The target was a NUDIX hydrolase.

Target sequence: MKYRRKGVSIIDTKKGILVCAIGDTYILPGGGARPWESRKRAAIRELFEETGLNTKKIKYLFKDVGIKWHDYKGRLVRNYSKVFLVDAVGIPRPSHEIRKIGYFNKKSKIKIGEGSKKIIEKYWNEFK

Starting minibinder sequence: MPKNYSKEDIIELGENIIEMFEPLMGEGEDLSQVIYHASIVADALKNYKEKKIVEIREELKKLVEDLKNGDKKAAKKTVEKLKKAVEKFKQ

All structures and binding effects reported here were computed, and none were measured.

## Candidate 1

With P2R+E19G+Q33N+V41I in place, the binder was predicted to bind far worse than the starting design. In that design, binder P2 lay against target R41, and binder V41 only grazed target P35. E19, in the binder's first helix, formed salt bridges with target R39 and K63 and a backbone hydrogen bond to target Y3. Q33, in the second helix, rested against target K2 and hydrogen-bonded to the backbone of target M1 and Y3.

The variant could not be placed reliably on the target, so its contacts were unknown. Loss of the E19 charge and shortening of Q33 were plausible causes, but the edits could not be separated. The starting design remained the running best.

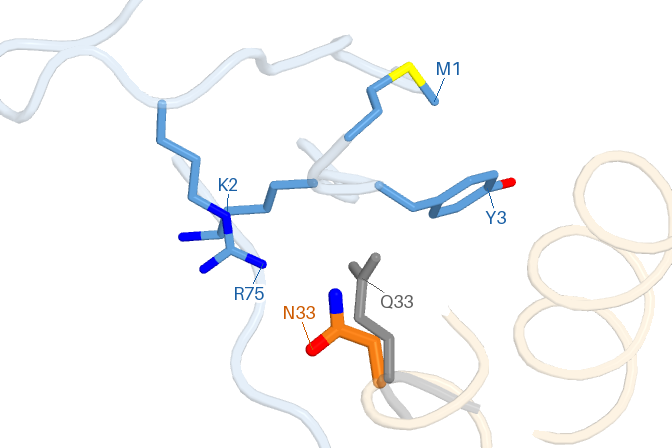
Q33N, with the variant laid onto the earlier design's pose near target M1, K2, Y3 and R75; in the close-ups, the old side chain is gray, the new one orange and the target's residues blue. Throughout, dashed lines are the polar contacts of just the one model drawn; a bond that most other predictions lack is treated as absent in the text.

## Candidate 2

For M1K+Y36F, the predicted change in binding was negligible. At the binder's N-terminus, lysine lay against target W36 as methionine had, probably because both offer a flexible hydrocarbon stretch to the indole ring. In the second helix, F36 made fuller contact with target P35 than Y36 had, with no evident benefit. Neither edit was kept.

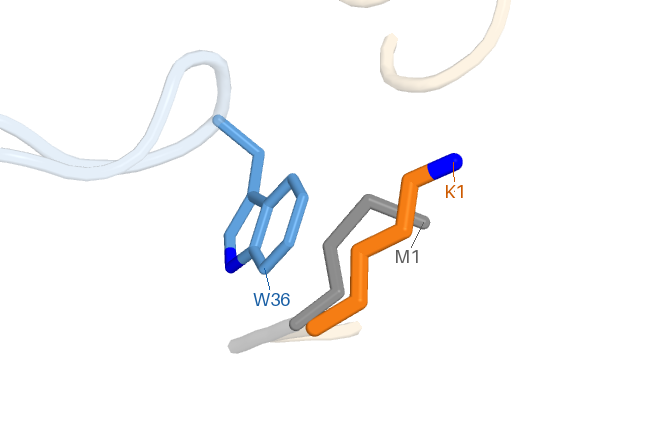
M1K beside target W36.

## Candidate 3

The E8Y+Q33H variant was predicted to be a far worse binder than the running best. In the binder's first helix, Y8 gave up the salt bridge from E8 to target K40, instead leaning on that lysine and hydrogen-bonding to target K82. Binder H33 held no stable contact, so the hydrogen bonds to the backbone of target M1 and Y3 were gone. Binder M20 also left target Y3. The new tyrosine contacts apparently could not offset these losses, although neither edit could be blamed alone. Both were dropped.

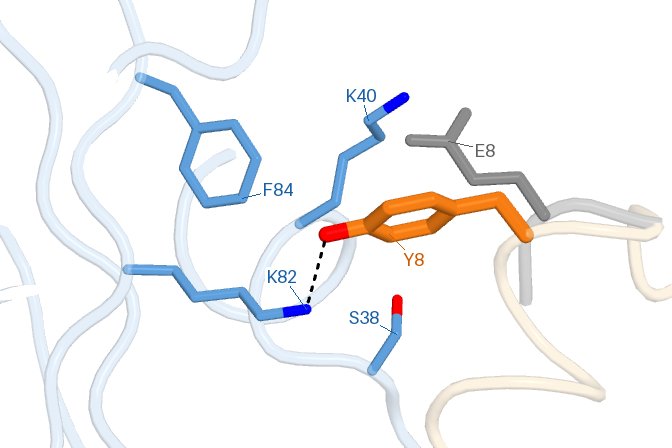
E8Y with target S38, K40, K82 and F84.

## Candidate 4

With E19Y+L24R+E27R+E29F, the binder was expected to bind worse. Binder Y19 lay against target Y3 but lacked the salt bridges that E19 had made to target R39 and K63. Binder R27 lost the salt bridge to target K68, and F29 lost a hydrogen bond to the backbone of target M1. Binder R24 made no lasting contact where leucine had brushed target M1 and Y3.

Together, the edits removed acids and added positive charge opposite a surface rich in lysine and arginine, which probably explained the decline. The running best was unchanged.

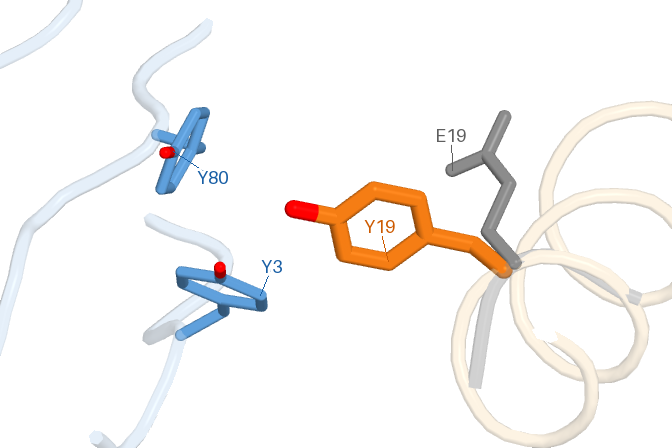
E19Y near target Y3 and Y80, with the old binder laid onto the new pose.

## Candidate 5

The computed effect of H37D was an increase in binding. This second-helix position touched target P35 as either histidine or aspartate, and the contact changes lay elsewhere. Binder L24 settled against target M1 and Y3, and binder E27 against target M1. Hydrogen bonds were lost from binder D9 to target S38 and from binder E29 and Q33 to the backbone of target M1.

A smaller, negatively charged side chain may have suited this basic surface and let the binder seat differently, but the contacts did not establish a cause. H37D was carried forward.

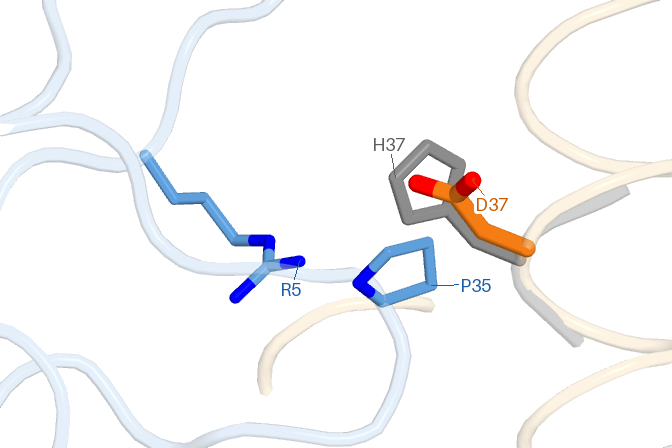
H37D with target R5 and P35.

## Candidate 6

The Q33K variant was modelled as a much weaker binder than the running best. Binder Q33 had rested on target Y3 and hydrogen-bonded to its backbone, whereas K33 only brushed target P35. The contacts recently gained by binder L24 and E27 also disappeared.

Glutamine's neutral amide can both donate and accept hydrogen bonds, while lysine only donates and adds positive charge. Asparagine and histidine had also appeared here in poorly performing combinations, suggesting that the site needed both the reach and the amide of glutamine. Q33 was retained.

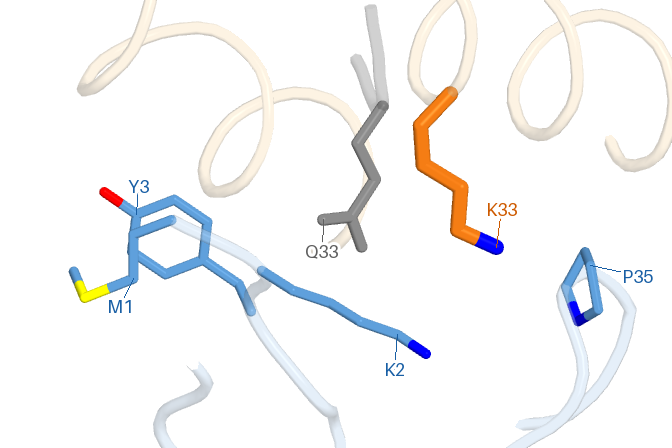
Q33K with target M1, K2, Y3 and P35.

## Candidate 7

With M1F+S6D in place, the binder was predicted to bind better. Both edits lay in its N-terminal loop. F1 covered target W36 as methionine had, and D6, like serine, made only glancing contact with target R41. Nearby, binder N4 gained a backbone hydrogen bond to target R41, D9 recovered its hydrogen bond to target S38, and L13 reached target E37.

An extra acid near target K40 and R41 may have helped electrostatically, although neither edit was tested alone. Both entered the running best.

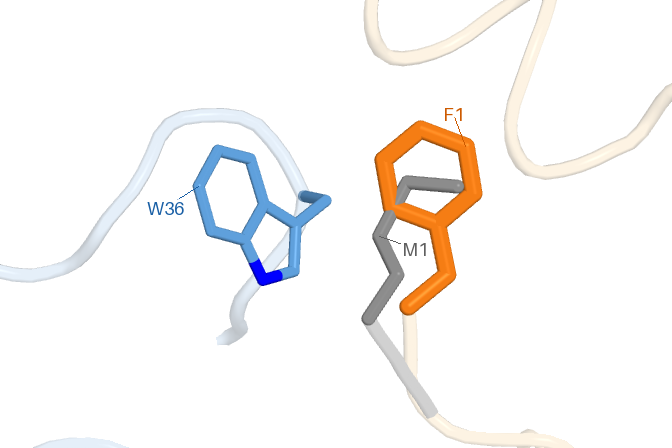
M1F beside target W36.

## Candidate 8

For F1M+E12D+P23A+E29V, the predicted change in binding was an increase. In the first helix, binder D12 preserved the interactions of E12: salt bridges to target R39 and K82, a hydrogen bond to the R39 backbone, and close contact with target S38, R39 and K82. It also added a salt bridge to target R5, suggesting that the shorter acid fitted this basic cluster well.

Binder A23 touched target Y3 as proline had and may have stabilized the helix, since proline lacks a backbone NH. Binder V29 skimmed target M1, where E29 no longer had a stable partner. The restored binder M1 stayed on target W36, while binder D6 now formed a salt bridge with target R41. No single edit could be credited, and all four were carried forward.

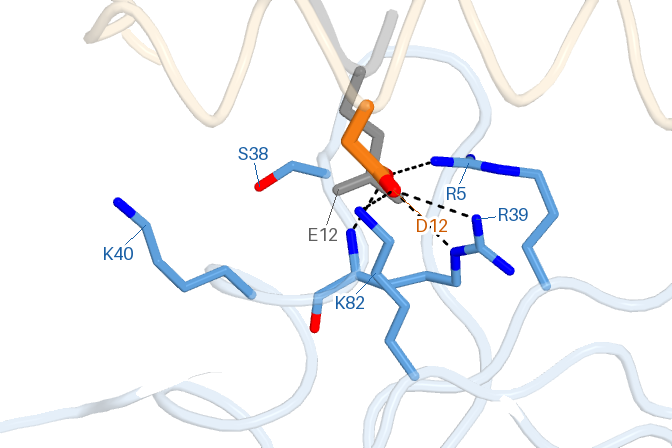
E12D among target R5, S38, R39, K40 and K82.

## Candidate 9

The V29I variant was predicted to bind about as well as the running best. In the loop between the binder's first two helices, the larger isoleucine made fuller contact with target M1, and binder D9 gained a salt bridge to target K40. Extra nonpolar contact with the end of the target chain seemed to be worth little. V29 was retained.

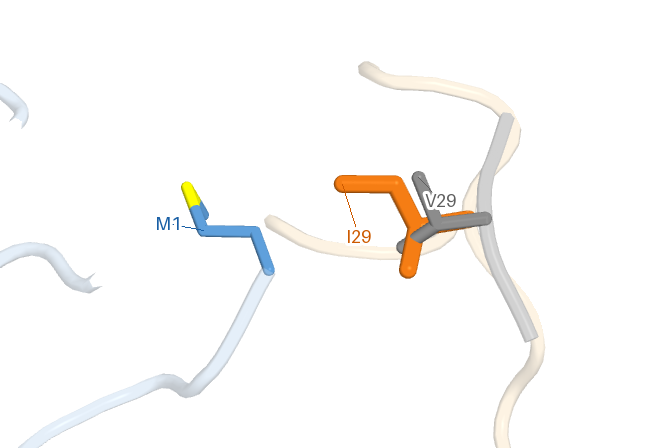
V29I beside target M1.

## Candidate 10

With M20W, the binder was expected to bind worse. The first-helix methionine had lain against target Y3. Tryptophan kept that contact and extended to target R5, which also gained a salt bridge from binder D37. However, binder Q33 lost both its contact with target Y3 and its hydrogen bond to that residue's backbone. The bulky indole may have crowded Q33 out, trading a valuable interaction for less useful ones. The edit was dropped.

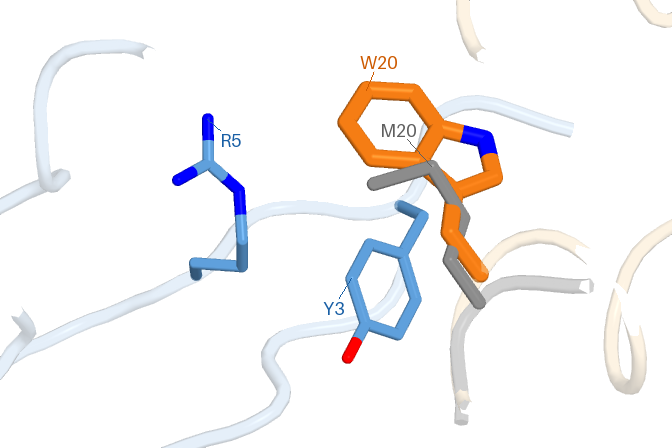
M20W with target Y3 and R5.

## Candidate 11

Y36W produced essentially no change in computed binding. Binder Y36 had only grazed target P35, and the tryptophan found no consistent partner. Together with the earlier phenylalanine variant, this suggested that the position was peripheral and tolerated different aromatic rings. Y36 was retained.

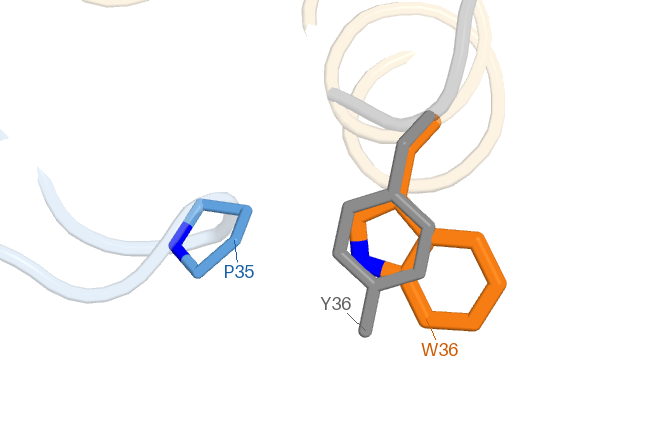
Y36W near target P35.

## Candidate 12

The E8Q+A23G variant was predicted to be a far worse binder than the running best. Binder E8 had lain along target K40 and formed a salt bridge with it, whereas the similarly sized but neutral Q8 scarcely reached it. Binder G23, lacking a side chain, lost contact with target Y3 and may also have loosened the first helix. Binder D12 no longer nestled against target R39, although binder D37 gained a salt bridge to target R5. Either edit could have driven the decline, and neither was kept.

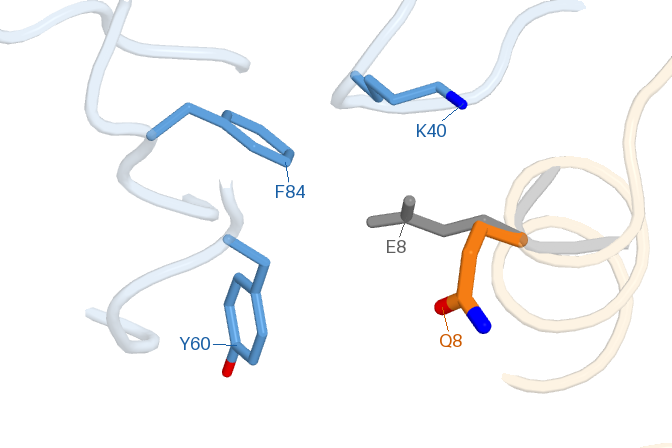
E8Q with target K40, Y60 and F84.

## Candidate 13

With D6E+E19A+E27Q+I40A in place, the binder was modelled as binding worse. Binder E6 preserved the salt bridges that D6 made to target K40 and R41. By contrast, binder A19 lost those to target R39 and K63, and Q27 lost the one to target K68 while staying against target M1. In the second helix, A40 only brushed target P35 and W36, which isoleucine had covered. Binder E15 also lost its salt bridge to target K82.

The loss of charge pairing and nonpolar coverage probably outweighed a new contact between binder Y36 and target P35, though each edit's share was unknown. The running best stood.

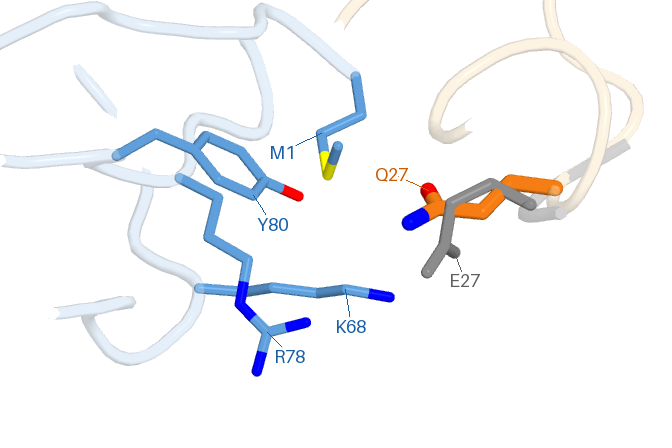
E27Q with target M1, K68, R78 and Y80.

## Candidate 14

The predicted effect of D9T was a decrease in binding. In the first helix, binder D9 had hydrogen-bonded to target S38 and formed a salt bridge with target R41. T9 instead hydrogen-bonded to the backbone of target W36 and S38 and lay against W36 and E37.

The binder shifted on the target. Its D6 lost the salt bridges to target K40 and R41, and its Y5 lost a hydrogen bond to the backbone of target W36. The aspartate therefore appeared to hold the N-terminal region in register, and it was retained.

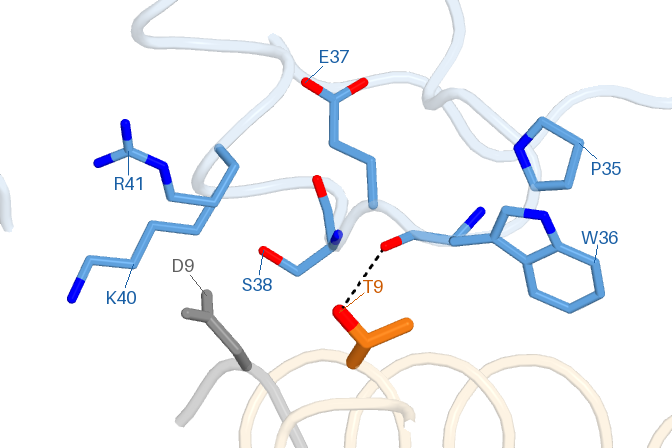
D9T with target P35, W36, E37, S38, K40 and R41.

## Candidate 15

The P2F variant was expected to be about as good a binder as the running best. In the binder's N-terminal loop, F2 lay against target W36, which proline had only skimmed, but binder M1 lost its own contact with that ring. One nonpolar partner seemed simply to have replaced another. The edit was not kept.

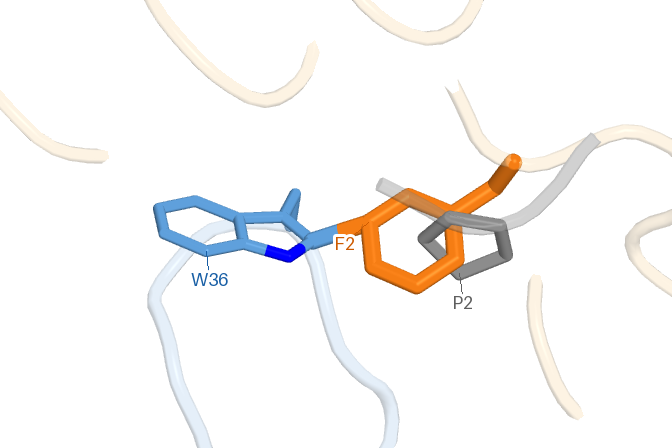
P2F beside target W36.

## Candidate 16

With N16S in place, the binder was predicted to bind better. In the first helix, binder N16 had rested against target R5 and hydrogen-bonded to target R39. S16 kept both interactions and added a hydrogen bond to R5. The compact hydroxyl probably fitted between the arginines more readily than the larger amide. The edit was carried forward.

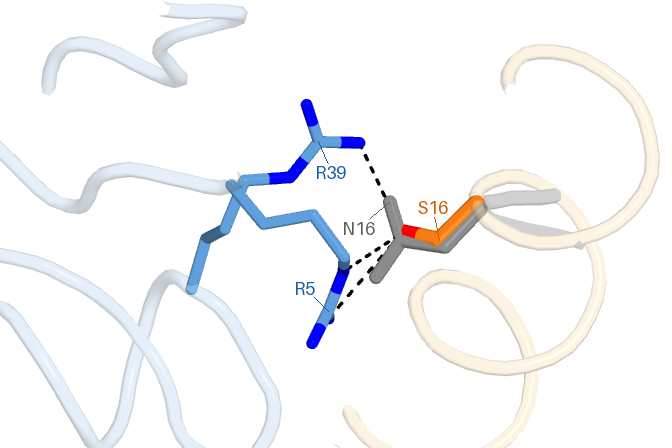
N16S with target R5 and R39.

## Final design

Candidate 16 was the best design overall, differing from the start by S6D+E12D+N16S+P23A+E29V+H37D. It was predicted to bind far better than the starting design, and its interface was modelled with confidence.

Final sequence: MPKNYDKEDIIDLGESIIEMFEALMGEGVDLSQVIYDASIVADALKNYKEKKIVEIREELKKLVEDLKNGDKKAAKKTVEKLKKAVEKFKQ

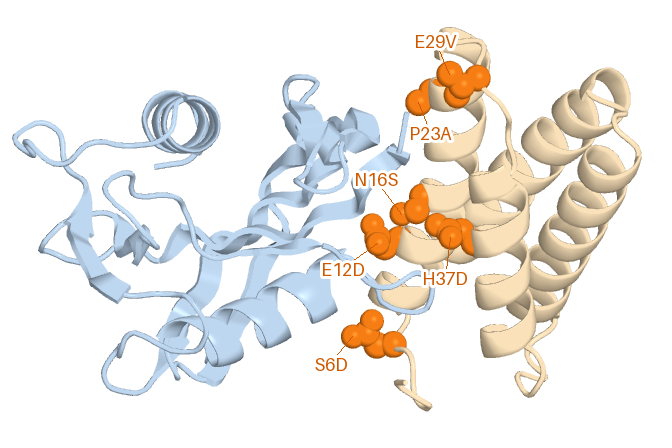
The whole final complex, with the target in pale blue, the binder in pale orange and the side chains that differ from the start as orange spheres.

## What the predictions favored

The predictions favored an acidic binder face against the target's basic surface. Binder D12 sat centrally among target R5, R39 and K82, with the small, polar S16 hydrogen-bonding to both arginines. Around them, binder D6 and E8 paired with target K40, D9 with R41, E15 with K63 and K82, E19 with R39 and K63, and E27 with K68. Single edits supported aspartate at binder positions 9 and 37 and serine at 16, whereas evidence for the other acids came from combinations or contacts alone.

Two aromatic sites on the target complemented this charge pairing. At target Y3, the predictions favored glutamine at binder position 33 for its hydrogen bond to the backbone, alongside the modest nonpolar side chains of M20 and A23. At target P35 and W36, binder I40 covered both residues, while binder M1, P2, Y5 and L13 surrounded the tryptophan.

The changes to avoid, on these predictions, were neutralizing or reversing the interface acids, replacing binder Q33, and putting tryptophan at binder position 20. Larger nonpolar side chains at binder positions 2, 29 and 36 offered no predicted gain.